The target was a corrinoid adenosyltransferase from Pseudomonadota, or possibly one domain of it.

Target sequence: MDSTPHHQQGIAMSSRKDEKTRINRVITRTGDDGQTGLADGSRVAKDHPRIEALGSLDELNSALGVLRAHPLDEDLDRLIENLQQWLFDIGGELAIPATATLTDAELVEIESQADLINAELPPLKEFVLPGGNADAAWCHHCRTVARRAERRLVTLAAEEKVNPVSLAILNRLGDLLFIMARLINLRAETPESQWVRREDR

Starting nanobody: EVQLVESGGGLVQPGRSLTLSCAASGFTLRRYLMGWYRQAPGKQRELVAAITSLSINYADSVKGRFTISRDNAKNSIYLQMNSLRPEDTALYYCAAGKRLRDGKADYWGQGTQVTVSS

The two are predicted to dock like this:
Amino acid sequence: MDSTPHHQQGIAMSSRKDEKTRINRVITRTGDDGQTGLADGSRVAKDHPRIEALGSLDELNSALGVLRAHPLDEDLDRLIENLQQWLFDIGGELAIPATATLTDAELVEIESQADLINAELPPLKEFVLPGGNADAAWCHHCRTVARRAERRLVTLAAEEKVNPVSLAILNRLGDLLFIMARLINLRAETPESQWVRREDR
Amino acid sequence: EVQLVESGGGLVQPGRSLTLSCAASGFTLRRYLMGWYRQAPGKQRELVAAITSLSINYADSVKGRFTISRDNAKNSIYLQMNSLRPEDTALYYCAAGKRLRDGKADYWGQGTQVTVSS
């Protein structure tokens, strides 16, 4: 049992046996020795690659929550909410390693959403400097957090089995957040800053 | 100034088809979510169809019969209405906004009447 503030986590356990209060967060000392429990009952160091990966996914999901606190267009808010659900599902897979919840269906869906967004965007001639509207700037931040979470899952996958679909989804998510930030700025009519070649400065 | 101008309404027999058009001016379609609402006599205005860069949504009552589309080059959206029924009789409004499902669109057209009657 990890983690939940009143905004909680860990609600992946959907058994009927869980009809009691799922989580009352109480300060405990069970982790004071630098160890924590996994869902299979084992205990590992808090900096174990699996715990790092779980923490990175939680951080990404929280950053997406901050993005959604902006006045986003309804279609983007709904897309991000779906992505938050999938990030929670990936966390569940890591918490219970024998579980593989995400499938090619989700991967096809994220690729389809990326195609739809790309169809609205003009081509780029230069690299984009992250920024623009506040929500687009935060979306770029979420992109970089997603890239870091991906690196943590790659590290874990070198030592333990990780659902390869979930790795692919994180890889696509970095690209999706880039073009989503572009779409946010396009809809707001806020020009994107572009990198200027050194010889042109 | 933002304007939405609907056209294509009329009187049709049950089972027939109509195409509604909405021409937008004063903004580009990319800037807003676009949709069609309708208001039948004595009823509240309801969302019929919405279209965004990412999705198309329909009211349950029109799924399979109505198709929304958009043409960015003409800055217009369309509603193809097939297999029309008397209960589709309403004043149809084009709407634009950041959110449409709450009935809180930012801009509305004046509406075009569709009447389905024998």

All structures, and every judgment of whether a mutation helped binding, were computed rather than measured.

## Candidate 1: L54Q/R99Y

Against the starting design, L54Q/R99Y was predicted to bind far more weakly. The binder's Leu54, in CDR2, had rested against target Asp75, Leu76, Leu79 and Ile117, while Arg99 in CDR3 had hydrogen-bonded to the backbone of target Leu72. The candidate could not be placed reliably. Polar glutamine may have suited that largely hydrophobic patch poorly, though neither mutation was tested alone.

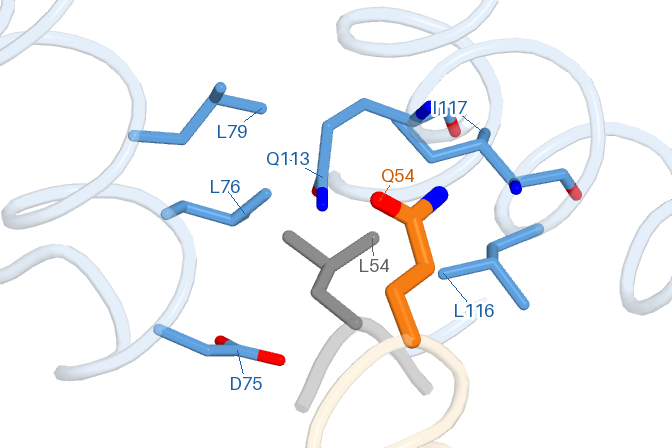
L54Q overlaid on the incumbent's pose, with the old side chain gray, the new one orange, and target residues including Leu76, Leu79 and Ile117 blue. In every panel, a dashed line is a polar contact in that particular model; some don't hold up in repeat predictions, and the text doesn't count them.

## Candidate 2: T52Y/L54T/R99H

In silico, T52Y/L54T/R99H was expected to lower affinity sharply. Besides altering the same two positions, it removed the binder's Thr52, a hydrogen-bond partner of target Asp75. No dependable pose emerged, so crowding by tyrosine and lost packing at position 54 were only possible explanations.

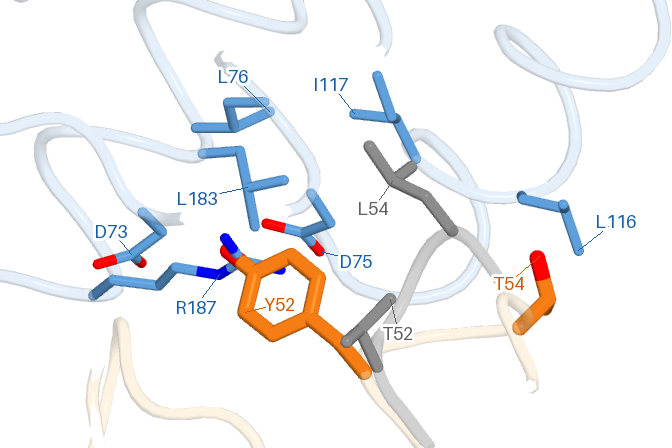
T52Y and L54T overlaid near target Asp75, Leu76 and Ile117.

## Candidate 3: R31E

The prediction for R31E was strongly affinity-reducing. Arg31 in CDR1 had formed a salt bridge with target Glu189. The mutant's placement was uncertain, but reversing the charge probably turned attraction into repulsion.

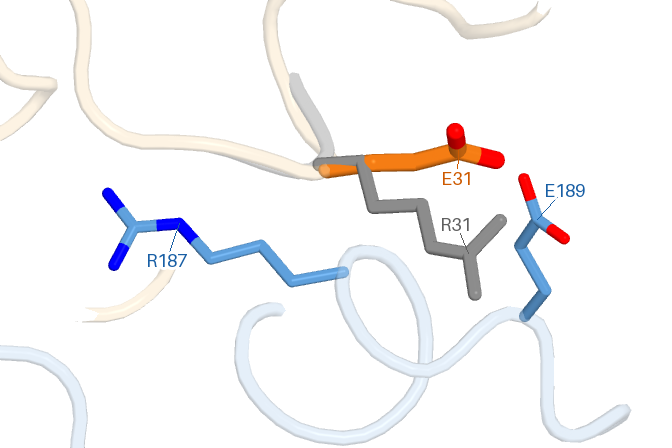
R31E overlaid beside target Arg187 and Glu189.

## Candidate 4: L33F/L54V/R99L

Compared with the incumbent, still the starting design, L33F/L54V/R99L was modelled as much weaker. Leu33 in CDR1 had lain against target Asp73 and Glu74. Phenylalanine added bulk there, valine shortened the binder's reach at 54, and leucine removed side-chain hydrogen bonding at 99. Without a credible pose, the cause stayed unresolved.

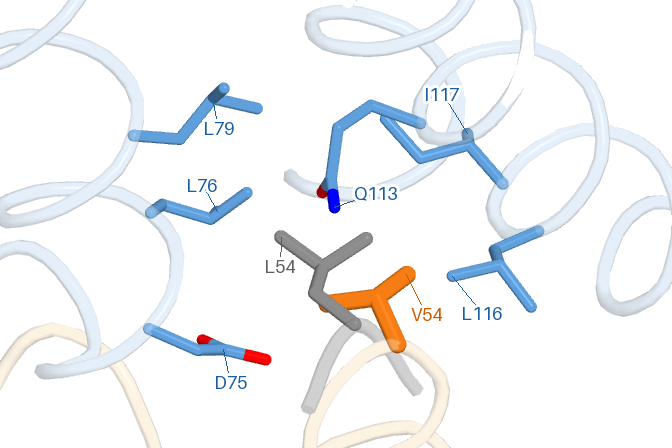
L54V overlaid among target Leu76, Leu79 and Ile117.

## Candidate 5: T52S

In silico, T52S raised affinity, and this candidate became the incumbent. Like threonine, the binder's Ser52 touched and hydrogen-bonded to target Asp75, while nearby Leu54 in the same loop lost contact with target Leu79. Dropping a methyl group may have eased the fit, but the contacts did not explain the gain.

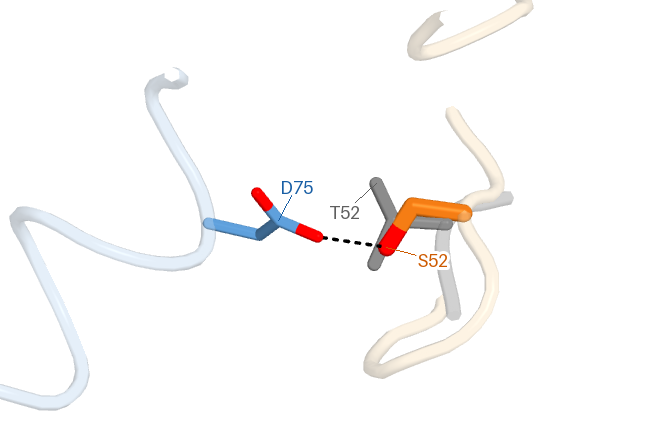
T52S beside target Asp75.

## Candidate 6: R31Y/R99L

R31Y/R99L was computed to be strongly affinity-reducing. It removed two binder arginines, the partners of target Glu189 and the Leu72 backbone, and yielded no trustworthy pose. Losing two positive charges near an acidic surface may have contributed.

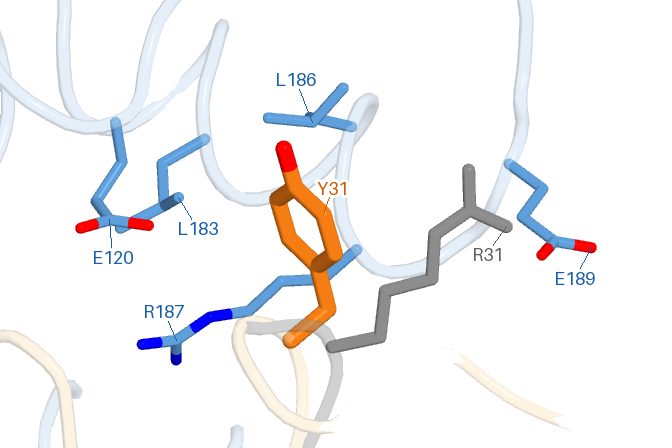
R31Y overlaid near target Leu186, Arg187 and Glu189.

## Candidate 7: L54I/N57D

Against the incumbent, L54I/N57D was predicted to be stronger, and both mutations were kept. The binder's Asn57 had lacked a steady partner, whereas Asp57 formed a salt bridge with target Arg78. Its Ile54 retained target Asp75 and Ile117 but lost Leu76 and Leu116. Elsewhere, binder Arg31 gained a hydrogen bond to the target backbone at Arg187, and binder Arg99 lost its own at Leu72. The new charge pair was a plausible but unisolated cause.

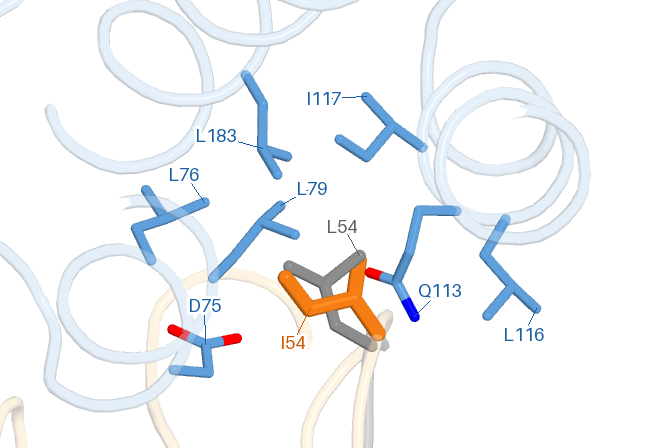
L54I among target Asp75, Leu76, Leu116 and Ile117.

## Candidate 8: L33Y

In silico, L33Y lowered affinity greatly. The binder's Leu33 had touched target Glu74 and Asp75, but tyrosine kept only Glu74. Binder Arg30, Arg31 and Lys98 also lost contacts, suggesting that the large ring disturbed the seating of both CDR1 and CDR3.

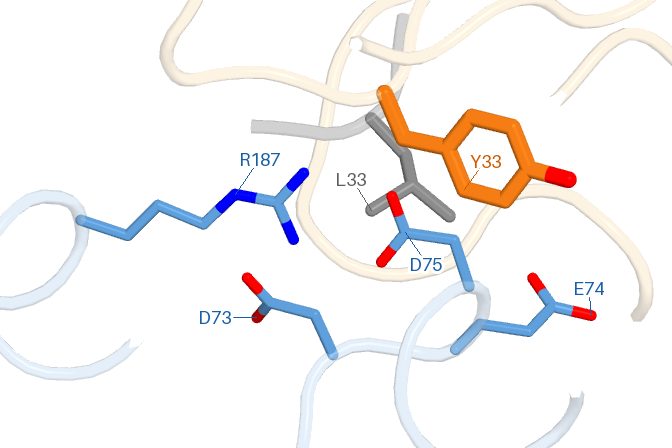
L33Y near target Asp73, Glu74 and Asp75.

## Candidate 9: R30S/R31Q

The prediction for R30S/R31Q was roughly affinity-neutral, so the incumbent stayed. The binder gave up salt bridges to target Glu120 and Glu189, and its Ser30 only grazed the surface. However, its Gln31 hydrogen-bonded to Glu189, and its Arg99 regained the target's Leu72 backbone. These two salt bridges thus appeared replaceable when other polar contacts formed.

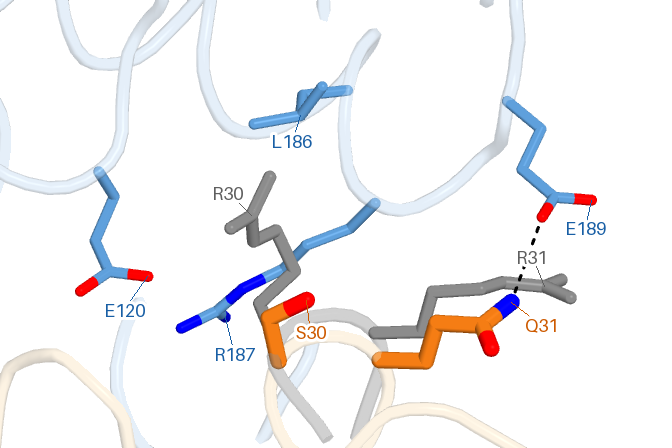
R30S/R31Q near target Glu120, Leu186, Arg187 and Glu189.

## Candidate 10: S53G/D57A/L100R

Beside the incumbent, S53G/D57A/L100R was modelled as far weaker. It removed the binder's Ser53 hydroxyl and Asp57 carboxylate from positions that had engaged target Arg187 and Arg78, respectively. Binder Leu100 had bonded to target Glu74 through its backbone, which arginine could in principle preserve. No reliable pose showed which mutation mattered.

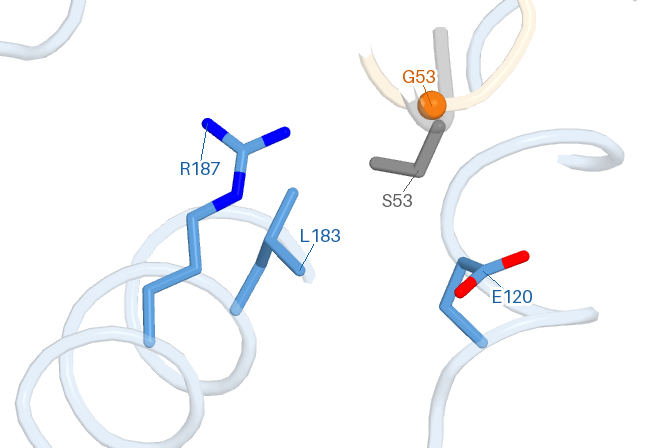
S53G overlaid near target Glu120, Leu183 and Arg187.

## Candidate 11: R30I/S55I/R101S

In silico, R30I/S55I/R101S increased affinity, and all three mutations were carried forward. The binder's Ile30 traded a salt bridge for packing against target Glu120 and Leu183, while keeping Leu186. Its Ile55 lay against target Asp75 and Arg78, where serine had hardly reached. Its Ser101 held target Glu74 by hydrogen bonds, giving up a salt bridge but removing a positive charge near Arg78. Binder Ser53 also switched its hydrogen bond from target Arg187 to Glu120. Added packing and reduced repulsion could both have helped.

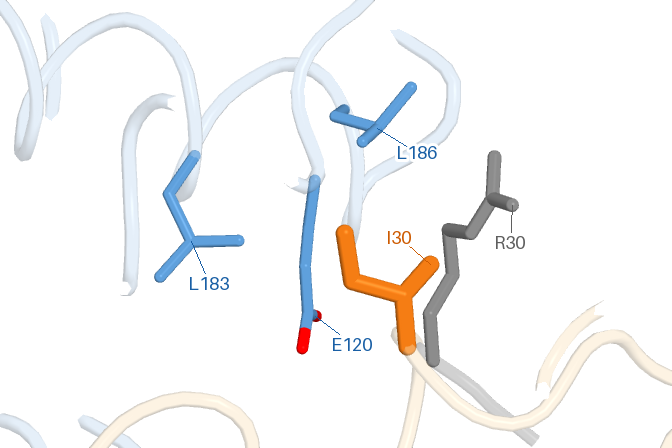
R30I against target Glu120, Leu183 and Leu186.

## Candidate 12: S52T

The reversion S52T was computed to be affinity-reducing. Both binder residues made the same contacts with target Asp75, leaving the reason unclear, but the preference for serine had now appeared in two backgrounds.

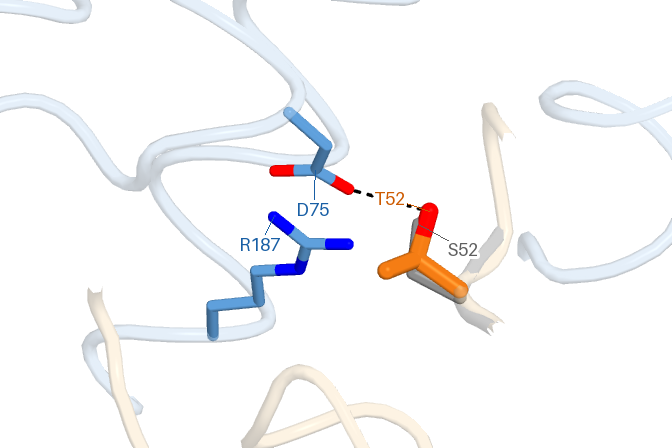
S52T near target Asp75 and Arg187.

## Candidate 13: L33A/I54L/I55S

Relative to the incumbent, L33A/I54L/I55S was predicted to be much weaker. The binder's Ala33 lost steady contact, and its Ser55 merely brushed target Asp75 and Arg78. Its Leu54 gained target Leu116 but lost Leu76, Leu79 and Leu183, which isoleucine had by then reached. Thinner packing at all three sites was the likely explanation.

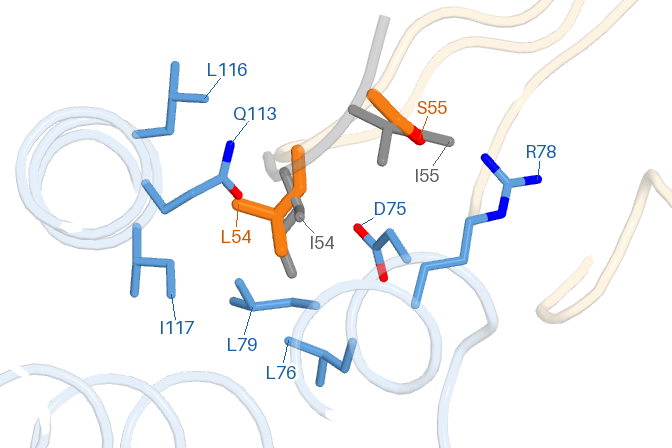
I54L and I55S near target Asp75, Leu76, Arg78 and Ile117.

## Candidate 14: I55T/R99K

In silico, I55T/R99K left affinity about unchanged and was not adopted. The binder's Thr55 kept target Asp75 but lost Arg78, and its Lys99 leaned on target Glu74 as arginine had. A new hydrogen bond from framework Asn72 to target Glu120 may have offset the lost packing.

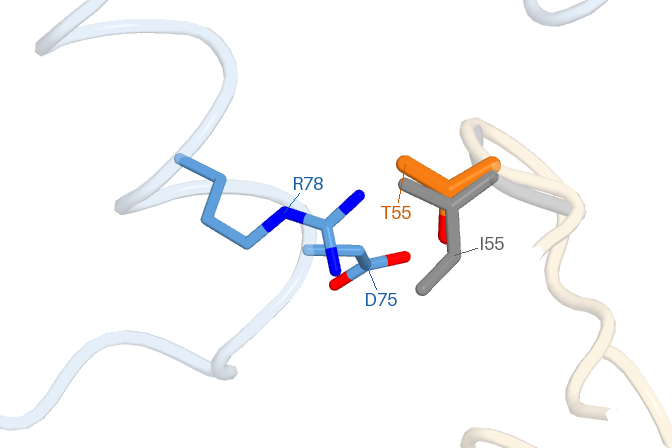
I55T beside target Asp75 and Arg78.

## Candidate 15: T28S/L29I/R99K

The prediction for T28S/L29I/R99K was affinity-enhancing, and it replaced the incumbent. Binder positions 28 and 29 made no lasting target contact before or after, and Lys99 preserved the packing against target Glu74. Framework Asn72 again bonded to target Glu120, while binder Ile30 lost contacts with target Glu120, Leu183 and Arg187. These shifts did not explain the gain, although CDR1 may have been subtly reshaped.

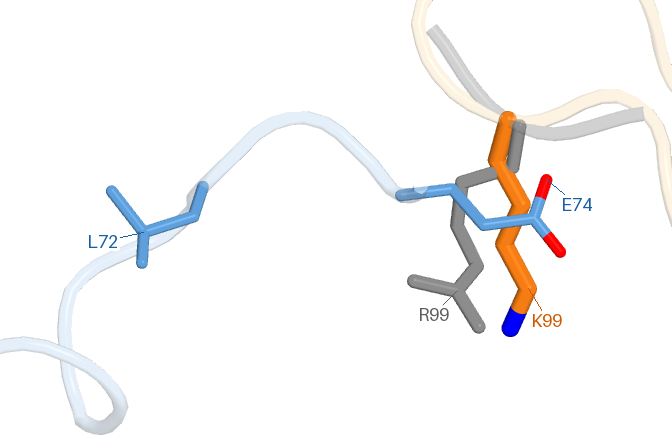
R99K near target Leu72 and Glu74.

## The resulting design

Candidate 15 was the best overall, with predicted binding far stronger than at the start. It carried T28S/L29I/R30I/T52S/L54I/S55I/N57D/R99K/R101S.

Final sequence: EVQLVESGGGLVQPGRSLTLSCAASGFSIIRYLMGWYRQAPGKQRELVAAISSIIIDYADSVKGRFTISRDNAKNSIYLQMNSLRPEDTALYYCAAGKKLSDGKADYWGQGTQVTVSS

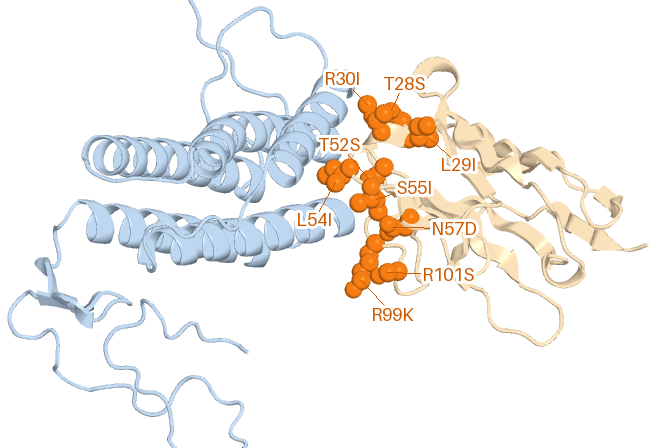
The final complex, with the target pale blue, the binder pale orange and side chains that differ from the start as orange spheres.

## What the target wanted

The predictions favored a hydrophobic anchor in CDR2, with Ile54 against target Leu76, Leu79, Ile117 and Leu183. Around it, they favored serine at 52 for target Asp75, the only gain isolated by a single mutation. The best designs also had serine at 53 for target Glu120, aspartate at 57 for target Arg78, and isoleucine at 55, where threonine seemed tolerable.

In CDR1, they favored leucine at 33 and a hydrogen-bond donor such as arginine or glutamine at 31, facing target Glu189, while position 30 accepted isoleucine. CDR3 held target Asp73 through Lys98 and target Glu74 largely through backbone hydrogen bonds, with neutral Ser101 avoiding a like charge near target Arg78.

The predictions argued most directly against glutamate at binder position 31, tyrosine at 33 and threonine at 52. Smaller or polar residues at 54, and alanine or phenylalanine at 33, also fared poorly, although they were tested only alongside other mutations.